Fitting a Helical Minibinder to a Peroxiredoxin

How does a small bundle of helices grip a surface made mostly of loops? That is the problem posed by this site on a peroxiredoxin from Parenemella sanctibonifatiensis. Aromatic rings lie beside charged side chains and exposed backbone, so a binder has to cover greasy surface while compensating any polar group it takes away from water.

The target sequence is: MTASRLRLRDHHGVPVSWPPPGPTVVVAVPYAFTDVCASELDALDAALPELEAAGVTAYGLSCDAPYSQRAWAEQRGWRLELISDHWPHGALSRELGWFDEDRGCAVRGSAYADRGTVVWNETSADHRDIGGLVRRVLAARVG

Our 65-residue binder starts as: GREELIEFLKKYLPDYEEERIKYIATIIQRLRRKNLSKEEKEYLKMDLREVVGKYGDRLIEELGL

Backbone model:
């Protein structure tokens, strides 16, 4: 269908494929350098071994540019890759229905994608239970 | 607020499309928030310079950032 699309990169400039070729979970947060967003991504980062063992790629996402994202990841000690959805501004966030025009950022969106298709997509107004989200992703991998 | 900042930026950077202007505005609004450390502000300024390009330092100075 629309095979080409977004030319996404993580916070280190490494290309990110979207739609992803394999199982992928993305957890979007509004802004770098905030405690609530950091606690959600801390939990996702801590789950990386389990996700990797199940063949699932995990990304954090924000519309922050790479300098801020790299500094933030360093502050937190993350291995987690962060999609820098900064240019075109919020491009992936807009595609997923996560872009907040008034704030210029992503909302708290979560999505699981596989084989070029978004399997589920949800948003939350409040702090998310990332452990529960990860368990749901892992359950989908087993069957 | 944001609307007034956007109108200023359109005049200051007349060759930039609106999407880029809005993105620049978002970074500036982040820099103006009081909950950021000095170090965090410096990283946001680096990002601002990247997106604005050659006018970045002048814009930072003009806005007192």
């Amino acid at each position: 269908m629309t095979a080409s699309r977004l030319r996404l990169r993580d916070h280190h400039g490494v290309p990110v494929s979207w739609p992803p070729p394999g199982p992928t979970v993305v957890v979007a947060v509004p802004y770098a350098f905030t405690d609530v967003c950091a606690s959600e991504l801390d939990a996702l980062d801590a789950a990386l071994p389990e996700l990797e063992a199940a063949g699932v790629t995990a990304y954090g996402l924000s519309c922050d540019a790479p300098y801020s994202q790299r500094a933030w990841a360093e502050q937190r000690g993350w291995r987690l890759e962060l999609i820098s959805d900064h240019w075109p501004h919020g491009a992936l966030s807009r595609e997923l229905g996560w872009f907040d025009e008034d704030r210029g950022c992503a909302v708290r969106g979560s999505a699981y994608a596989d084989r070029g298709t978004v399997v589920w997509n949800e948003t939350s107004a409040d702090h998310r239970d990332i452990g529960g989200l990860v368990r749901r992703v892992l359950a989908a991998r087993v069957g | 607020g944001r609307e007034e900042l956007i109108e200023f930026l359109k005049k200051y950077l007349p060759d930039y499309e609106e999407e880029r202007i809005k993105y620049i505005a978002t970074i500036i609004q982040r820099l103006r928030r009081k909950n950021l450390s000095k170090e965090e502000k410096e990283y946001l300024k680096m990002d601002l310079r990247e997106v604005v390009g050659k006018y970045g330092d002048r814009l930072i100075e003009e806005l007192g950032l």

Every structure and outcome here is computed, with effects taken from a score of the predicted interface and none confirmed by experiment. Each replacement is in the binder, and each mutant is compared with the working design, the best one so far. We begin with a sequence that the prediction cannot place on the target with confidence.

We start in helix 3 with Glu40→Gln, and the score is essentially unchanged. The amide removes a negative charge while keeping the side chain's length, but the binder's position remains uncertain. We keep the starting sequence.

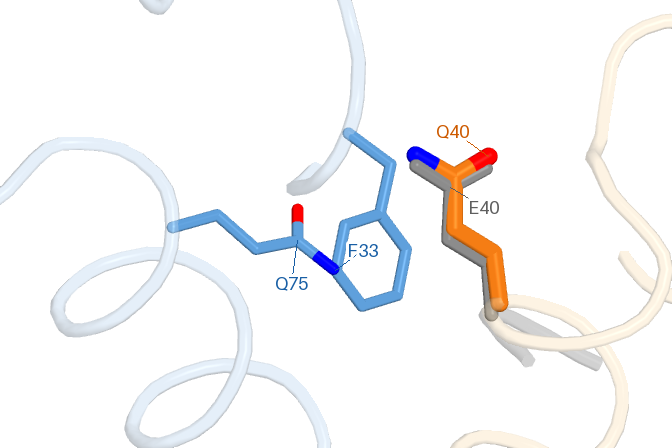
Glu40→Gln near target Phe33 and Gln75, with the old side chain gray, the new one orange and target residues blue. Throughout, dashed lines are the polar contacts of just the one model drawn; the text goes by what most predictions agree on, which may be fewer bonds.

Leu44→Ile with Met46→Arg, in the same helix, also comes out about level. Contacts do appear, with Ile44 against the target's Phe33 and Arg46 against its Tyr67. They bring no clear advantage, so neither replacement is retained.

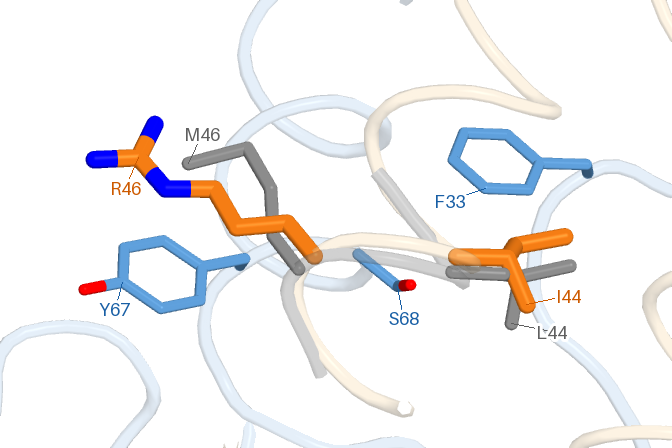
Leu44→Ile and Met46→Arg with target Phe33, Tyr67 and Ser68.

In helix 2, Thr26→Asn is inferior by the score. One small polar side chain gives way to another, and neither version has a dependable pose from which to read a cause.

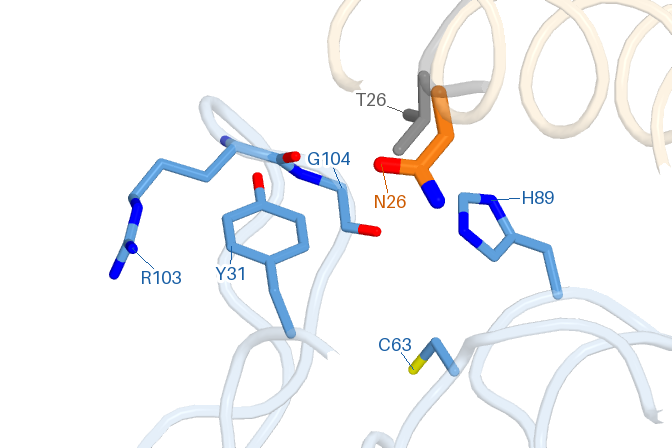
Thr26→Asn with target Tyr31, Cys63, His89, Arg103 and Gly104.

Pairing Tyr23→Phe in helix 2 with Glu50→Val in helix 3 gives an inferior mutant. A hydroxyl and a carboxylate are removed, but the added hydrophobicity does not settle the binder, and we cannot tell which replacement costs more.

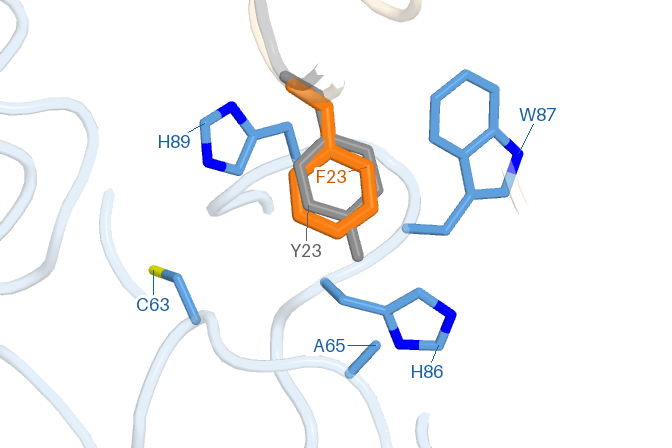
Tyr23→Phe with target Cys63, Ala65, His86, Trp87 and His89.

Tyr23→Asn, on its own, is inferior by the score. A broad ring becomes a short amide, which may leave too little nonpolar surface, although the placement is too uncertain to show this.

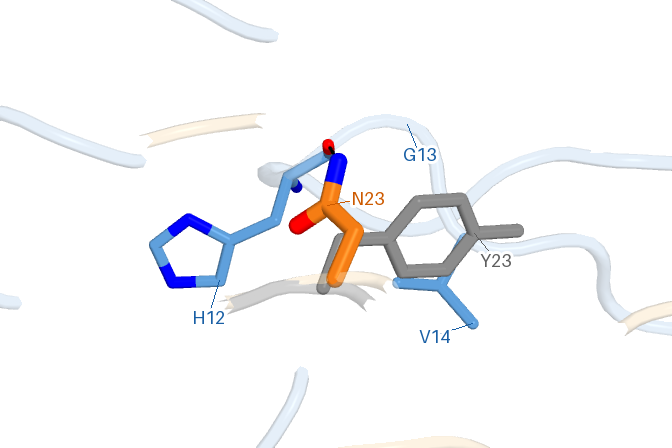
Tyr23→Asn with target His12, Gly13 and Val14, the old binder laid onto the new pose.

Back in helix 3, Tyr43→Ser proves inferior to the working design. Serine keeps a hydroxyl but gives up the ring and its reach. That hints at a role for bulk, though we have no trustworthy contacts to consult.

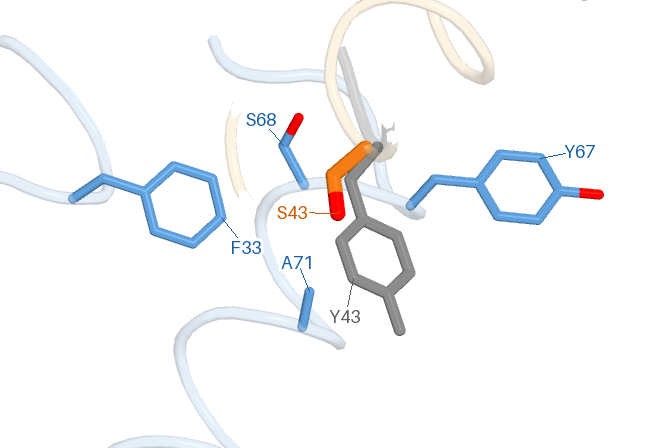
Tyr43→Ser with target Phe33, Tyr67, Ser68 and Ala71.

The score also rates Tyr43→Leu with Asp47→Asn as inferior. This mutant loses a ring and a charge one helical turn apart. It finds no definite position on the target, and the starting sequence remains our working design.

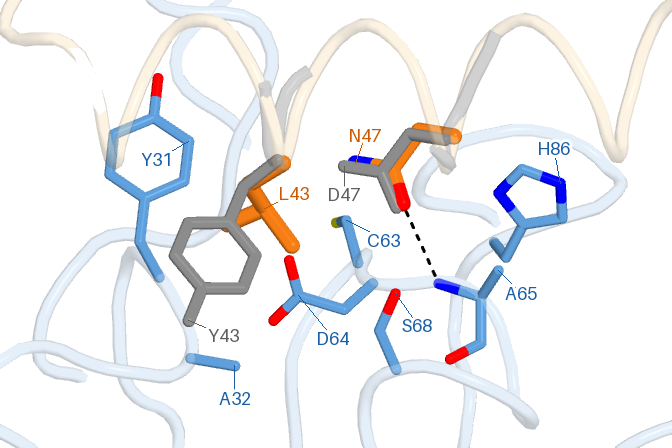
Tyr43→Leu and Asp47→Asn with target Tyr31, Ala32, Cys63, Asp64, Ala65, Ser68 and His86, the old binder laid onto the new pose.

Now take Thr26→Phe, which is far superior by the score. The binder acquires a confident pose, with the new ring against the target's His89, Arg103 and Gly104. A flat ring can lie along an arginine and come close to the backbone at a glycine, so it plausibly supplies an anchor that threonine and asparagine cannot. We carry Phe26 forward.

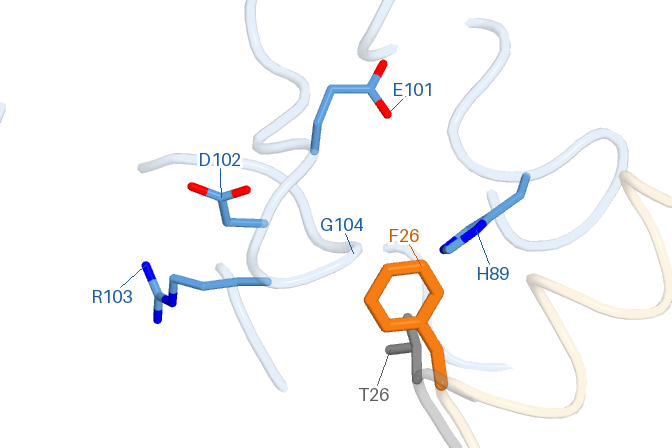
Thr26→Phe with target His89, Glu101, Asp102, Arg103 and Gly104.

On that background, Glu40→Ala with Tyr43→Phe is far inferior. Ala40 still touches the target's Phe33, as the glutamate does, and Phe43 keeps the tyrosine's contact with target Ala71 while adding Phe33. Meanwhile the binder's Leu36 loses its contact with that same ring. The packing may have shifted unfavorably, but these modest differences hardly explain so large a drop. We keep Glu40 and Tyr43.

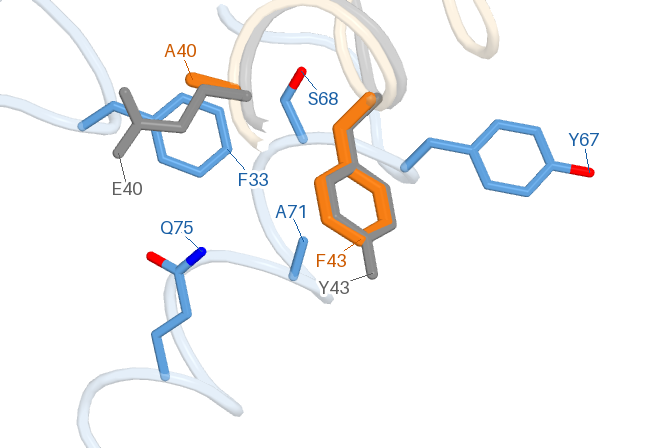
Glu40→Ala and Tyr43→Phe with target Phe33, Tyr67, Ser68, Ala71 and Gln75.

With Phe26→Ser, the mutant is far inferior by the score. The ring's packing against target His89, Arg103 and Gly104 goes, and confidence in the pose goes with it. Serine thus joins threonine and asparagine in suggesting that a small polar group cannot fill this space. Phe26 stays.

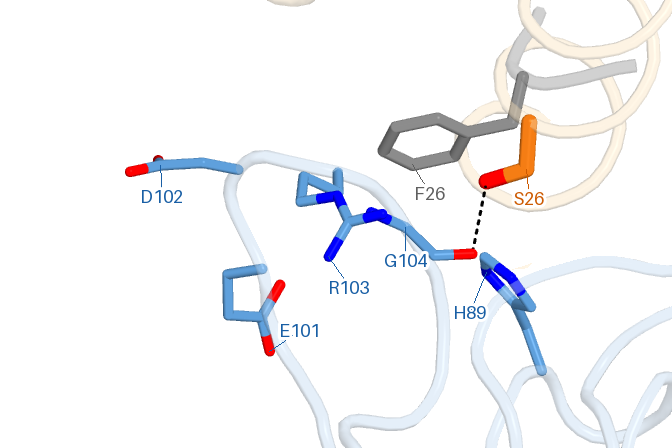
Phe26→Ser with target His89, Glu101, Asp102, Arg103 and Gly104.

Arg33→Asp, in the loop between helices 2 and 3, combined with Glu40→Gln, is superior by the score. The binder's Arg33 only grazes target Tyr31, and the aspartate makes no consistent contact, while Gln40 rests on target Phe33 just as glutamate does. The visible changes lie elsewhere. The binder's Tyr23 gains hydrogen bonds to the backbone of target Cys63 and Ala65, and its Phe26 gains Tyr31 while leaving Arg103.

Perhaps the pair lets helix 2 seat differently. Gln40 makes no difference in the starting sequence, but that background lacks a reliable pose, so we cannot assign the credit to Asp33. Both enter the working design.

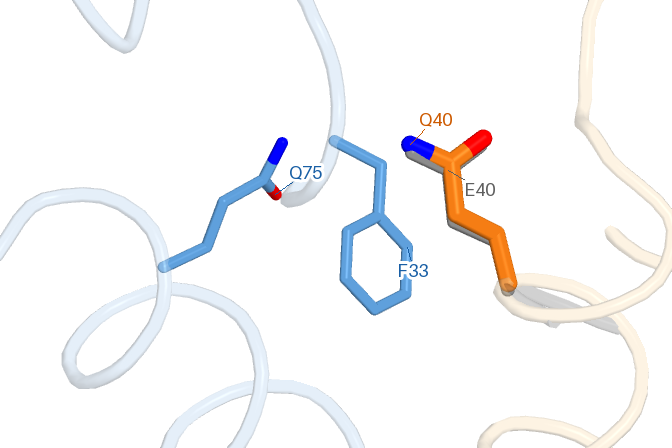
Glu40→Gln with target Phe33 and Gln75.

Met46→Ile together with Asp47→His leaves the binder far inferior by the score. In the working design, Met46 lies against target Tyr67. Asp47 packs against target Ala65 and Tyr67, and forms hydrogen bonds to the backbone of Tyr67 and Ser68 and to the Ser68 side chain. The mutant has no reliable pose. A bulky imidazole probably cannot reproduce the carboxylate's network, though isoleucine may share the blame, and we keep neither.

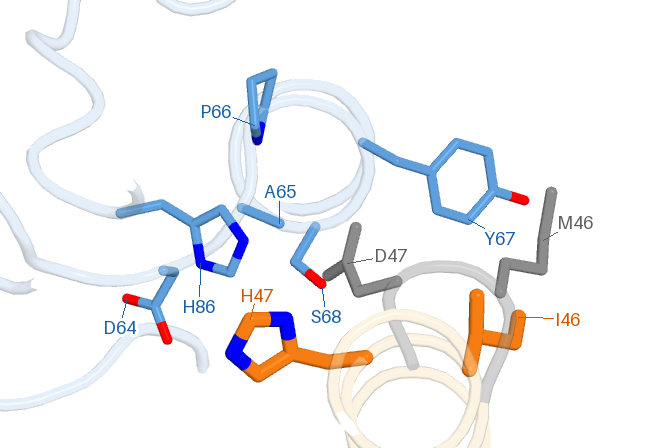
Met46→Ile and Asp47→His with target Asp64, Ala65, Pro66, Tyr67, Ser68 and His86.

For Tyr43→Leu with Met46→Ile, the result is far inferior. The original residues cover target Ala71 and Tyr67 respectively, and without them the placement becomes uncertain even though Asp47 remains. Both new side chains are hydrophobic, so shape and reach probably matter, but their effects cannot be separated. The pair is dropped.

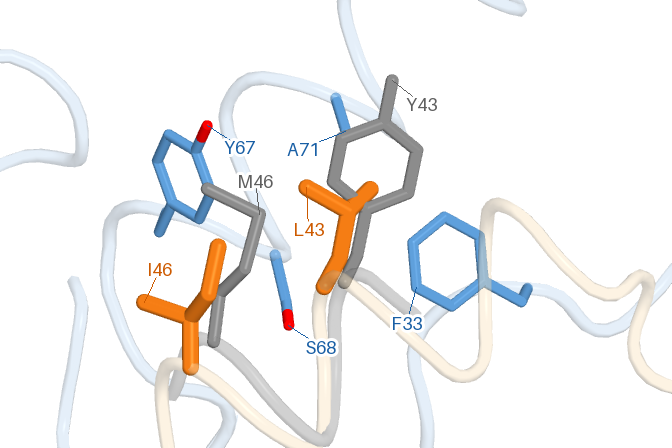
Tyr43→Leu and Met46→Ile with target Phe33, Tyr67, Ser68 and Ala71.

Consider Asp47→Asn alone: by the score it is far inferior. The side chain is nearly the same size, yet the pose, with its hydrogen bonds to target Tyr67 and Ser68, is no longer dependable. Those residues lie at the start of a helix, where backbone NH groups lack partners and a negative charge is welcome. A carboxylate offers two accepting oxygens, and the amide trades one for a donor and loses the charge. That probably explains why Asp47 is worth keeping.

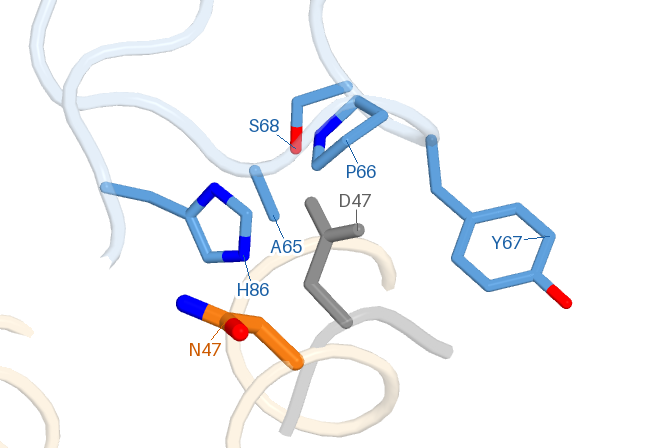
Asp47→Asn with target Ala65, Pro66, Tyr67, Ser68 and His86.

Tyr23→Leu with Leu44→Tyr gives a mutant far superior by the score. Leu23 keeps the tyrosine's packing against target His86, Trp87 and His89, but gives up its backbone hydrogen bonds to Cys63 and Ala65. Where Leu44 merely brushes target Ser68, Tyr44 packs against Phe33, Asp64 and Ser68 and hydrogen-bonds to Asp64. Around them, the binder's Phe26 gains contact with target Asp64 and its Tyr43 with Ser68. Its Arg30 loses a salt bridge to Asp64, and its Glu50 leaves Tyr67.

The likely reading is that Tyr44 fills an underused space and gives the aspartate a new partner, while leucine suffices for the aromatic patch. Neither replacement is tested alone, so they share the credit and go forward together.

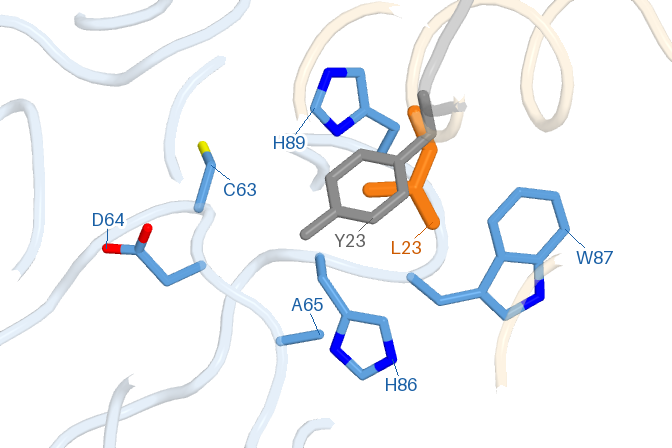
Tyr23→Leu with target Cys63, Asp64, Ala65, His86, Trp87 and His89.

The combination of Phe26→Leu and Asp47→Ser is far inferior to this working design. Phe26 by now touches target Tyr31, Cys63, Asp64, Gly104 and Cys105, and Asp47 retains its network at Tyr67 and Ser68. The mutant cannot be placed confidently. Leucine lacks the flat face and serine the charge, but since changing Asp47 alone is already so costly, we learn little about leucine at 26. Neither is kept.

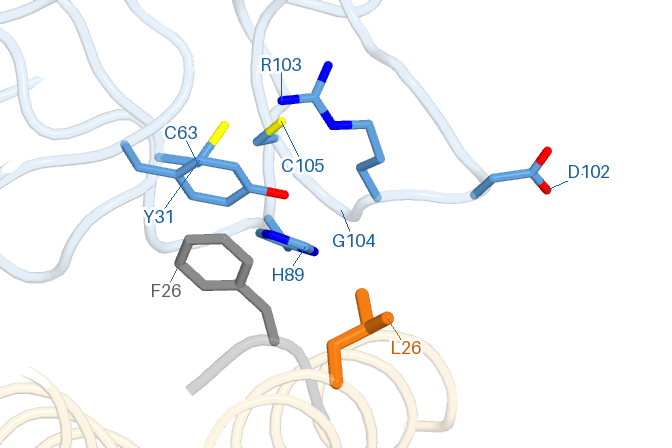
Phe26→Leu with target Tyr31, Cys63, His89, Asp102, Arg103, Gly104 and Cys105.

In helix 1, Arg2→Asn is about equal by the score. The arginine's hydrogen bond to the backbone of target Glu101 gives way to a glancing contact with Asp102. That bond is probably peripheral and readily replaced by water. With nothing gained, Arg2 stays.

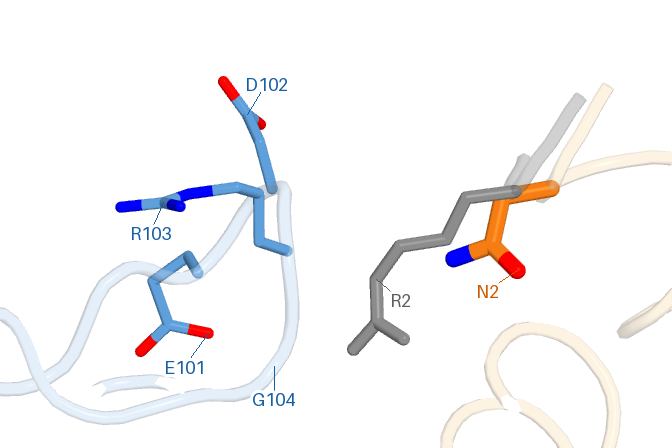
Arg2→Asn with target Glu101, Asp102, Arg103 and Gly104.

The best design overall therefore carries Tyr23→Leu, Thr26→Phe, Arg33→Asp, Glu40→Gln and Leu44→Tyr. It is far superior to the start by the score, and its predicted interface is confident.

Its sequence is: GREELIEFLKKYLPDYEEERIKLIAFIIQRLRDKNLSKEQKEYYKMDLREVVGKYGDRLIEELGL

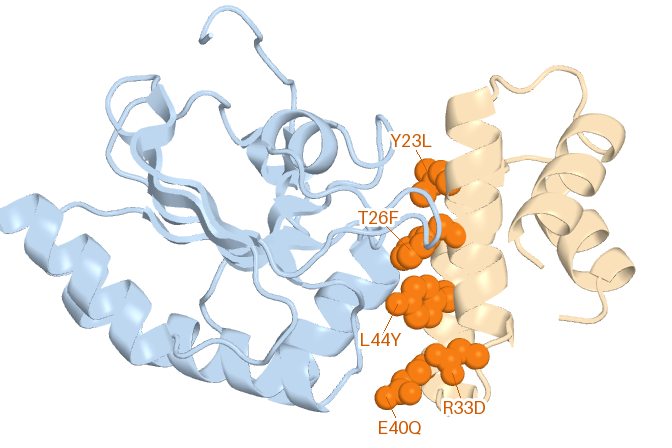
The final complex, with the target pale blue, the binder pale orange and side chains that differ from the start as orange spheres.

So what does this target want? The predictions favor two anchors, each supported by single replacements. One is an aromatic ring at binder position 26, set among the target's Tyr31, Cys63, Asp64, Gly104 and Cys105. The other is an aspartate at 47, accepting hydrogen bonds from target Tyr67 and Ser68.

Around these, they favor leucine at 23 against the target's His86, Trp87 and His89, paired with a tyrosine at 44 that both packs and bonds to Asp64. The binder's Glu19 and Arg20 extend the cover over target Trp87, and its Arg30 meets Tyr31 and the backbone of Ala32. Its Leu36, Gln40, Tyr43 and Tyr44 gather around target Phe33, while Met46 covers Tyr67. Asp33 and Gln40 are favored as a pair, and position 2 appears tolerant.

The predictions argue against small polar residues at 26, against losing the carboxylate at 47, and against shrinking Tyr43. Isoleucine at 46 is suspect, though never tested alone. What they reward is a well-fitted ring and a precisely placed charge, supported by side chains long enough to reach the target's aromatic surfaces.